# Side-chain swaps in a minibinder against an Actinomycetota polyketide cyclase

Polyketide cyclase target: MEQLDKGVVTVTREFKAPAQAVWDVLSDGWFYATWVVGASRVRGVDEGWPAEGTRIHHSFGVWPAVVSDTTHVLRSIPPTELVLRAKGWPAGEAEVVITVTPAGDDTCTVAMAEDAVTGPGTLMPQPLRQLAIGPRNVEALRRLAYLAEGRHRQGLTP

Starting minibinder, 81 residues: DDDDDDNIEVIYIDGDDDDDDEPKAYAAEILVEYYRKEYPGKKVTIYVFYADEGVVLANARFRDDDGNEVSDAFVFDFRRR

This is the structural model for those sequences.
Amino acid sequence: MEQLDKGVVTVTREFKAPAQAVWDVLSDGWFYATWVVGASRVRGVDEGWPAEGTRIHHSFGVWPAVVSDTTHVLRSIPPTELVLRAKGWPAGEAEVVITVTPAGDDTCTVAMAEDAVTGPGTLMPQPLRQLAIGPRNVEALRRLAYLAEGRHRQGLTP
Amino acid sequence: DDDDDDNIEVIYIDGDDDDDDEPKAYAAEILVEYYRKEYPGKKVTIYVFYADEGVVLANARFRDDDGNEVSDAFVFDFRRR
């Protein structure tokens, strides 16, 4: 079992959408690149995403410096927890923990923690890499909130 | 060029009814022109999401020549204030 280090920063954001609306965005793998900072194209979403073991096939970067790789689900507890193993950043693997905690009738708190687990990214001391990872994940949560809140306002949730 | 409009659908996701619609419309116009030029004749669905303070998120979905689904993500940042 992989346990996130005490030095890993968890970023949080309150969403003006229920936990299920956030989960619905997470469950639509074709929107993965819209909220994940750095991702640009999705080429495939396994049937059953985001069930444990399913994958998204995606590209990072801007042509011609595009890297194609996969992200797969390590753990999925709808609608509250999603743990991903992302390949290709930066030329290695990272683990991403997303936690969705219901708060009010139409609100929730989303937490995101990430760290490099294999590859060249682990050569950088954890505090330095967390200085880069944290702001990226603040932006990712901001984008995720726009997607979930927009869908919720329009009544597009199931 | 009128026929090209029939191939590209824009779907606005965000029920906000104030003046925020202008950045979304501008982003959509840019993406419609991009897909007309880069993928002439392709059926493309463009989802456009408003983010606060002039940021627009978009997702364009289409099928490539082999029939495989693809989605492209875009961020438009119109903030200059």
């Amino acid at each position: 079992m992989e346990q996130l280090d005490k030095g890993v920063v968890t970023v949080t954001r309150e969403f003006k959408a229920p936990a299920q609306a956030v989960w619905d965005v997470l469950s639509d793998g074709w929107f993965y690149a819209t909220w994940v900072v750095g991702a640009s194209r999705v080429r495939g979403v396994d049937e059953g995403w985001p069930a444990e073991g399913t994958r998204i096939h995606h590209s990072f970067g801007v042509w011609p410096a595009v890297v194609s790789d996969t992200t797969h689900v390590l753990r999925s507890i709808p609608p509250t927890e999603l743990v991903l193993r992302a390949k290709g950043w930066p030329a290695g693997e990272a683990e991403v923990v997303i936690t969705v905690t219901p708060a009010g009738d139409d609100t929730c708190t989303v937490a995101m923690a990430e760290d490099a687990v294999t590859g060249p990214g682990t050569l950088m001391p954890q505090p330095l890499r967390q200085l880069a990872i944290g702001p990226r994940n603040v932006e990712a949560l901001r984008r995720l909130a726009y997607l979930a809140e927009g869908r919720h306002r329009q009544g597009l949730t199931p | 060029d009128d026929d090209d409009d029939d191939n590209i659908e824009v779907i606005y996701i965000d029920g906000d009814d104030d003046d925020d619609d202008e950045p979304k419309a501008y982003a959509a116009e840019i993406l419609v022109e991009y897909y007309r030029k880069e993928y002439p004749g392709k059926k493309v669905t463009i989802y456009v999401f408003y983010a606060d303070e002039g940021v627009v998120l978009a997702n364009a979905r289409f099928r490539d020549d082999d029939g495989n689904e693809v989605s492209d993500a875009f961020v438009f940042d119109f903030r200059r204030r």

The target site combines a helical patch (Trp30, Phe31, Ala33, Thr34), a strand (Ser40 to Arg43) and an arginine-rich helical face (Arg142, Arg143, Tyr146, Leu147, Gly150, Arg151, Arg153, Gln154). All structures and binding outcomes are computed, not measured. Each step modifies the working design, the best sequence so far. Residues below belong to the binder unless assigned to the target.

## Strands 2 and 3 and their surroundings

In step 1, D14E+R61F+F62Y leaves the predicted hold on the target looser than that of the starting design. Phe61 adds packing against target Phe31, and Tyr62 hydrogen-bonds to target Arg41. However, position 14 loses its salt bridge to target Arg153, and Asn59 its hydrogen bond to the target Trp30 backbone. These polar losses may outweigh the gains, and the swaps are dropped.

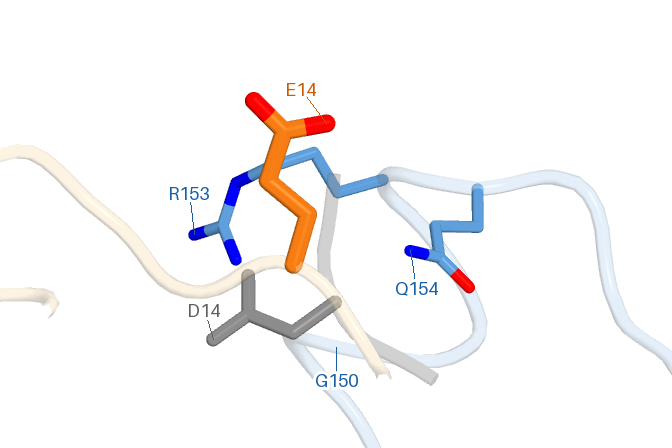
D14E beside target Gly150, Arg153 and Gln154, with the old side chain gray, the new one orange and target residues blue. These views use one predicted model apiece and draw its polar contacts as dashes; a bond that most other predictions lack is treated as absent in the text.

In step 2, the Y47E+D52E+E69L variant is modelled as a better binder and becomes the working design. Position 47 trades aromatic packing on target Phe31 for a salt bridge to target Arg151, which Phe49 now also contacts. Leu69 offers target Trp30 a nonpolar partner in place of an acid. Either change could offset the loss, at position 52, of polar links to target Arg142 and Tyr146.

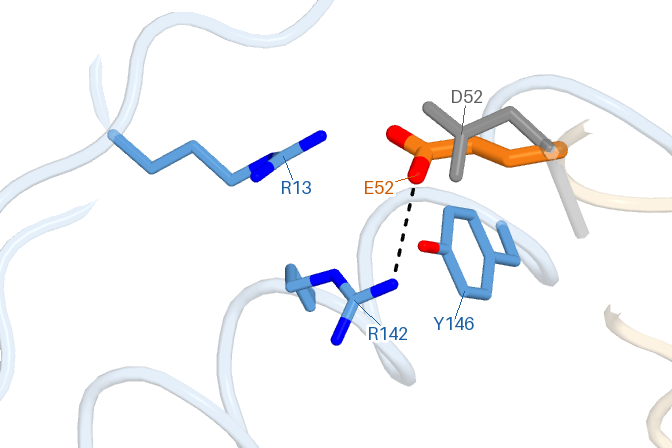
D52E with target Arg13, Arg142 and Tyr146.

Against the working design, D14E+F49S+R61K (step 3) is expected to lose on binding and is discarded. Phe49 lies against target Phe31, Leu147 and Arg151, a surface that serine is probably too small and polar to cover. Lys61 keeps the positive charge but lacks the arginine's salt bridge to target Asp28, and Glu14 gives up a backbone hydrogen bond with target Arg153.

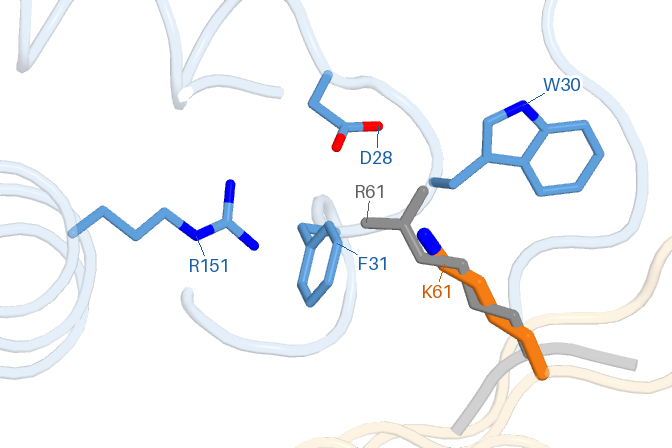
R61K with target Asp28, Trp30, Phe31 and Arg151.

In step 4, E47F+F49D+Y50N leaves the predicted hold far looser and is not kept. Phe47 reaches target Phe31 at the expense of the bridge to target Arg151. Of the former ring's partners, Asp49 retains only target Leu147, and pressing a carboxylate against leucine is probably costly. Asn50 only grazes target Tyr146.

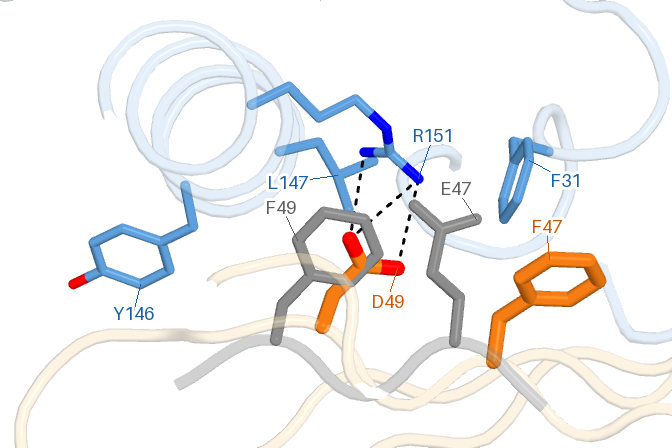
F49D+E47F with target Phe31, Tyr146, Leu147 and Arg151.

## Strands 1 and 4 and their surroundings

In step 5, the I13M+L69Y+A73E variant looks like a far worse binder in the prediction and is rejected. It cannot be placed reliably on the target, so its contacts are unknown. Ala73 had fitted against target Ala33 and Thr34 while pairing its backbone with target Ser40. A larger, charged residue may not fit there, although that swap is not tested alone.

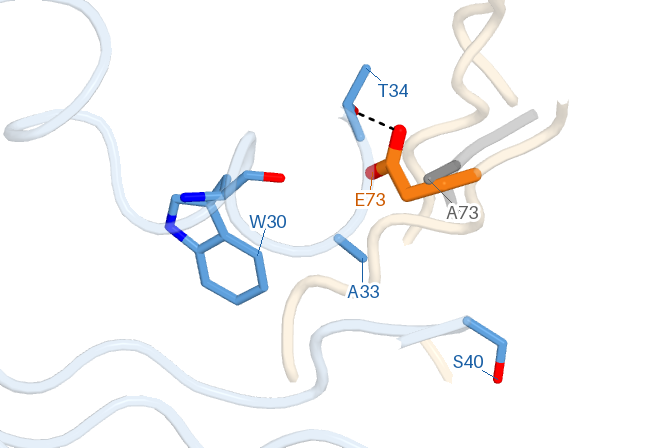
A73E with target Trp30, Ala33, Thr34 and Ser40.

I13F+D14G+V75Y (step 6) is predicted to beat the working design on binding and replaces it. Where Ile13 met only target Gly150, the broader Phe13 also covers target Arg151 and Gln154. Tyr75 extends beyond the valine's reach, resting on target Arg143 and hydrogen-bonding to target Arg142. Together the rings plausibly repay the backbone hydrogen bond to target Arg153 lost at position 14.

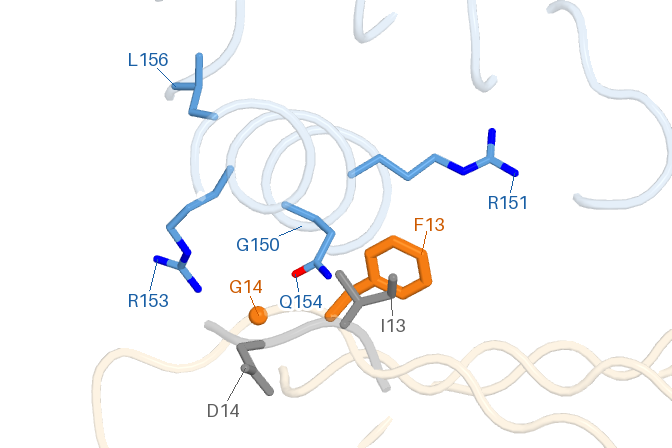
I13F+D14G with target Gly150, Arg151, Arg153 and Gln154.

In step 7, F13Y+E52P+V70A leaves the computed hold about as it was, and the working design stays. Tyr13 reproduces the phenylalanine's contacts. Glu52, which now bridges to target Arg142 and hydrogen-bonds to target Tyr146, gives way to a proline that only packs on the latter. Ala70 loses contact with target Arg41, while Arg61 gains target Phe31. The contacts do not fully explain the tie.

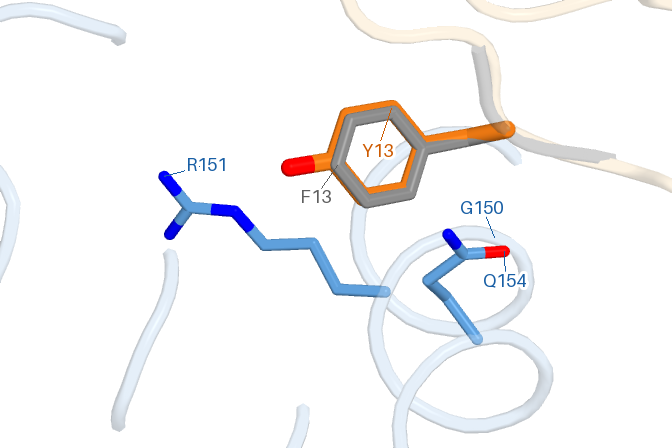
F13Y with target Gly150, Arg151 and Gln154.

In step 8, the F13D+G14D+E52D variant is modelled as a much poorer binder and is dropped. Asp13 forfeits the ring's packing, Asp14 merely brushes the target, and the shorter Asp52 loses the polar links to target Arg142 and Tyr146. None of the three forms a salt bridge, suggesting that negative charge alone cannot replace close fit on this basic surface.

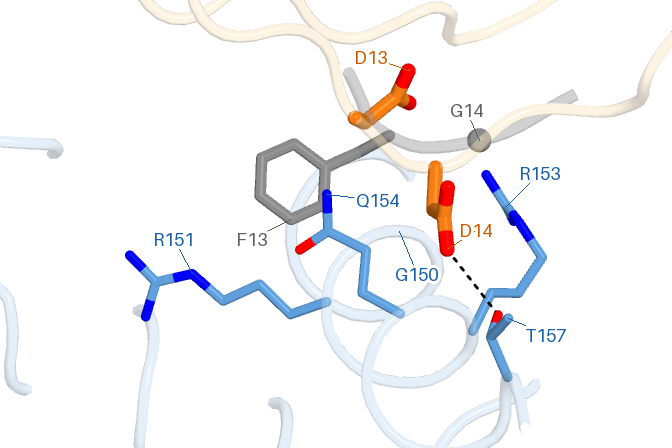
F13D+G14D with target Gly150, Arg151, Arg153, Gln154 and Thr157.

## Around the target strand

Against the working design, Y39M+A58E+D72E (step 9) is expected to lose heavily on binding and is set aside. Glu72 preserves the salt bridge to target Arg41, but Met39 lacks the tyrosine's hydrogen bond to that residue, and Glu52 loses its bridge to target Arg142. Glu58 gains no contact and might disturb the binder's own packing.

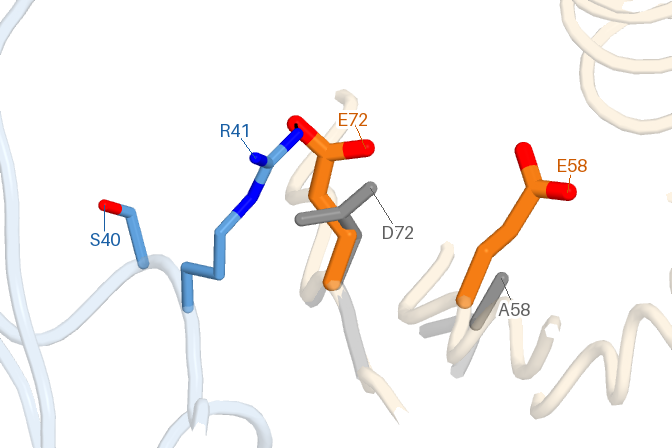
D72E+A58E with target Ser40 and Arg41.

In step 10, F13W+D72H+A73Y leaves the predicted grip far weaker and is rejected. No dependable bound arrangement emerges. His72 removes the acid that paired with target Arg41, Tyr73 may crowd the backbone pairing with target Ser40, and Trp13 enlarges a ring already lying against the helix. Their contributions cannot be separated.

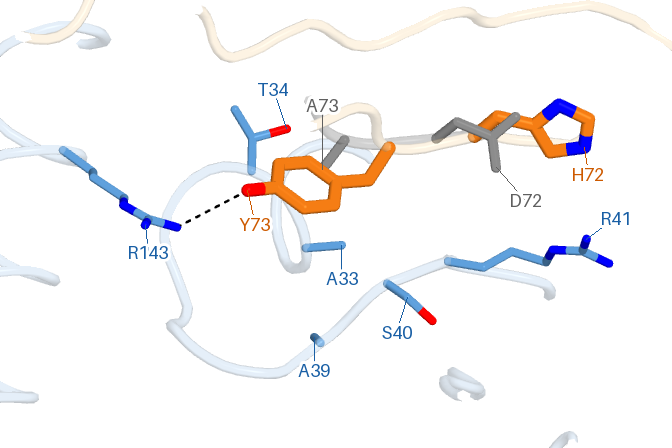
A73Y+D72H with target Ala33, Thr34, Ser40 and Arg41.

## The interface rim and adjoining positions

In step 11, the A51M+E52Y+L69W variant is modelled as neither a better nor a worse binder, so it is not adopted. Met51 adds contacts with target Arg142 and Arg143. Tyr52 replaces the salt bridge to target Arg142 with a hydrogen bond and packing, and Trp69 stays on target Trp30. Leu57 loses target Tyr146, so gains and losses may cancel.

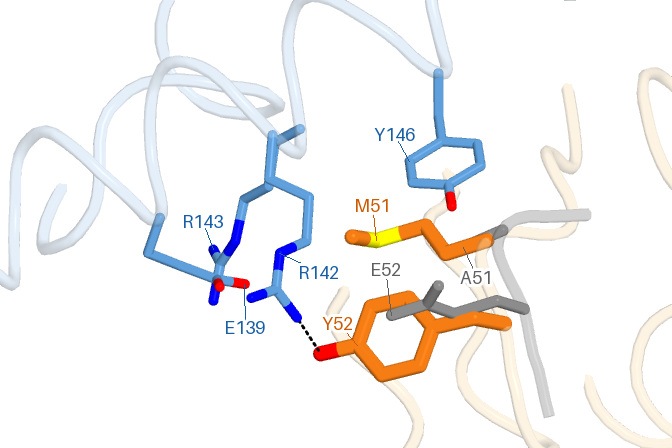
E52Y+A51M with target Glu139, Arg142, Arg143 and Tyr146.

G15P+D16E+K24L (step 12) is predicted to win on binding and becomes the working design. Asp16 had paired with target Arg153. The longer Glu16 lies along that arginine and forms a salt bridge to target Lys16, while Gly14 gains a backbone hydrogen bond with target Arg153. Pro15 may help by stiffening the loop, and Leu24 makes no lasting target contact.

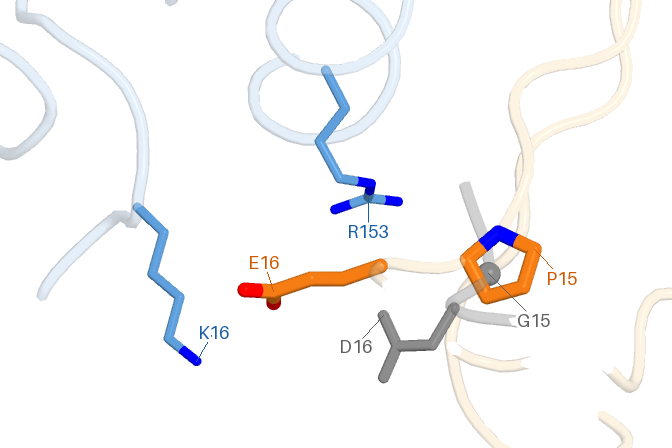
D16E+G15P with target Lys16 and Arg153.

In step 13, D18P+Y26R+V32I leaves the predicted hold essentially unchanged and is not carried forward. None of these loop and helix positions engages the target steadily before or after, which probably accounts for the tie.

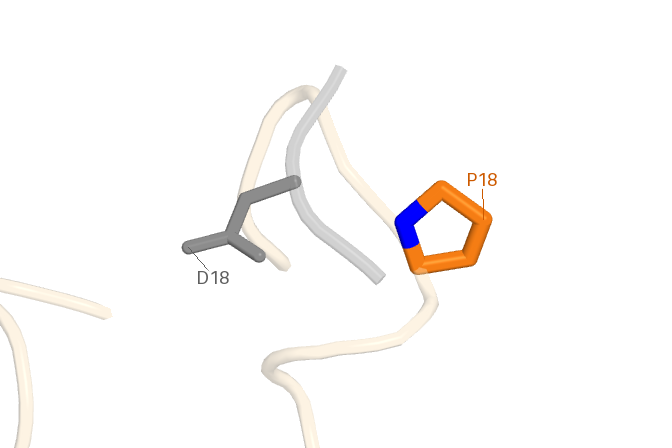
D18P, with the old binder laid onto the new pose and no target residue close enough to draw.

In step 14, the E52M+L69F+V70I variant is modelled as a worse binder and is discarded. Phe69 stays on target Trp30 and Ile70 adds target Arg43. Met52, however, loses the polar bonds to target Arg142 and Tyr146, and the bridge from Glu16 to target Lys16 disappears. Because Pro52 was tolerated in step 7, the lost bonds at position 52 are unlikely to be the whole explanation.

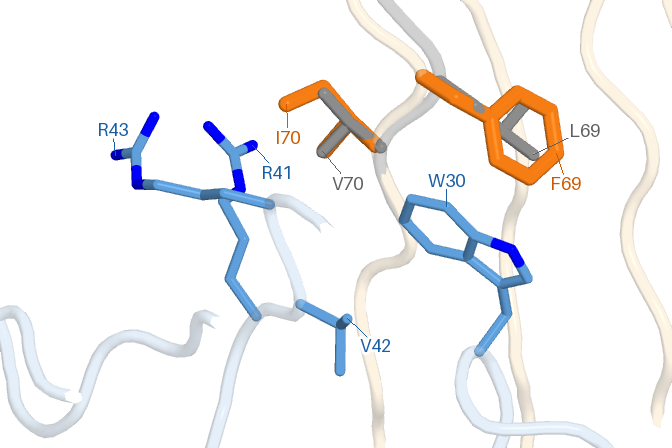
V70I+L69F with target Trp30, Arg41, Val42 and Arg43.

Against the working design, D5E+F13Y+D65N (step 15) is expected to tie on binding and is not retained. Tyr13 again covers target Gly150, Arg151 and Gln154, so its hydroxyl appears to add little. Neither loop position has a steady target partner.

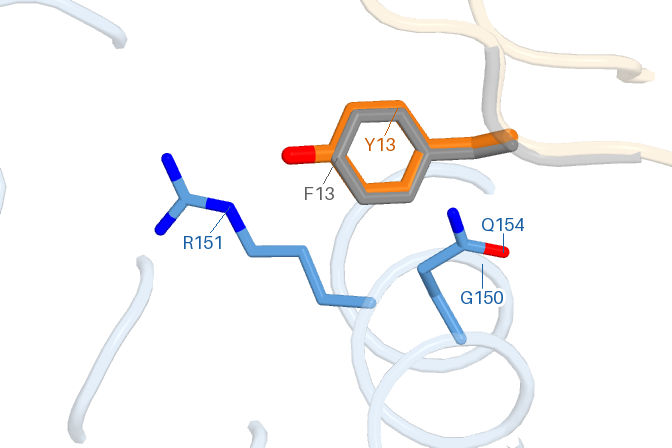
F13Y beside target Gly150, Arg151 and Gln154.

In step 16, E16Q+E47G+F49E leaves the computed hold far looser and is rejected. The variant's placement is too uncertain to assign contacts. As in step 4, an acid replaces the ring that covered target Phe31 and Leu147, a probable mismatch. Gln16 also removes the charge paired with target Lys16, and Gly47 may destabilize strand 2.

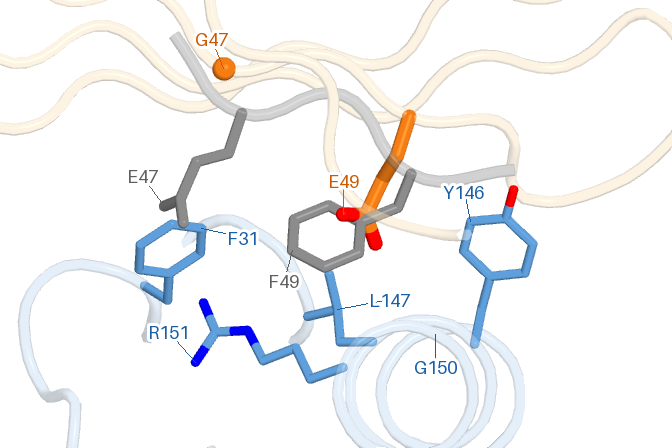
F49E+E47G with target Phe31, Tyr146, Leu147, Gly150 and Arg151.

In step 17, the D5E+I11T+R80D variant is predicted to bind about as well as the working design, which stays. Neither the old nor the new side chains contact the target consistently, which may be why even the charge reversal at position 80 is tolerated.

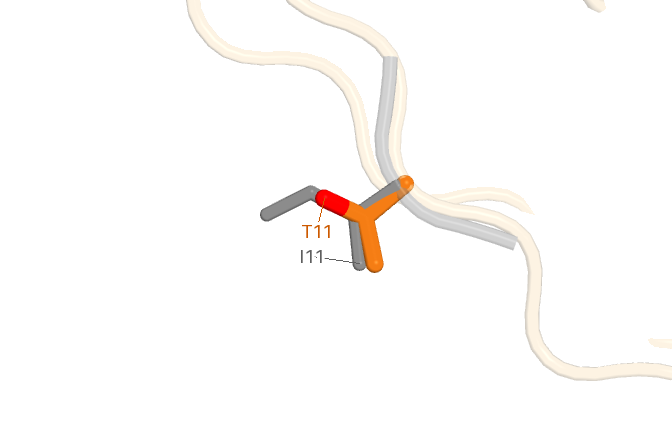
I11T, with no target residue near enough to draw.

## The assembled interface

The best design comes from step 12 and carries I13F+D14G+G15P+D16E+K24L+Y47E+D52E+E69L+V75Y. It is predicted to bind far better than the start, with a confidently modelled interface.

Final sequence: DDDDDDNIEVIYFGPEDDDDDEPLAYAAEILVEYYRKEYPGKKVTIEVFYAEEGVVLANARFRDDDGNLVSDAFYFDFRRR

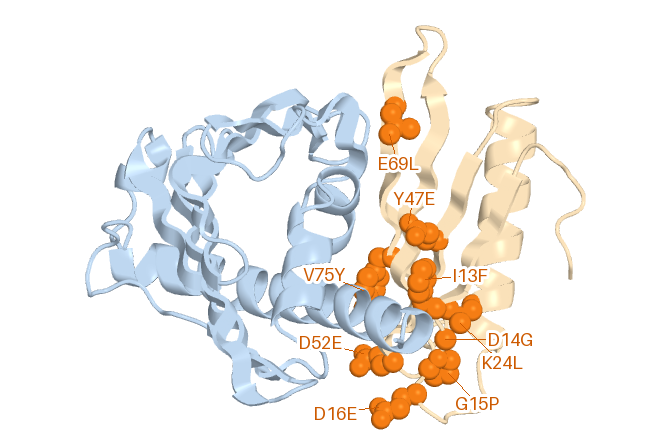
The final complex, with the target pale blue, the binder pale orange and side chains that differ from the start as orange spheres.

Because swaps come in groups, preferences at single positions are inferences. The predictions favor Phe49 over target Phe31, Leu147 and Arg151, and phenylalanine or tyrosine at position 13 across target Gly150, Arg151 and Gln154. Leu57 and Tyr75 add packing around target Arg143, and Leu69 on target Trp30. Ser71 and a small Ala73 pair their backbones with target Val42 and Ser40, respectively.

The favored polar groups have specific partners: Tyr39 and Asp72 for target Arg41, Asn59 for target Trp30 and Thr34, Arg61 for target Asp28, and Glu16, in a Gly-Pro-Glu loop, for target Lys16. Glu52 pairs with target Arg142 but appears more replaceable. The predictions disfavor variants with acids at 13 or 49, serine at 49, bulky residues at 73, or Met39 combined with Glu58 and Glu72, while sets of swaps wholly outside the interface change little.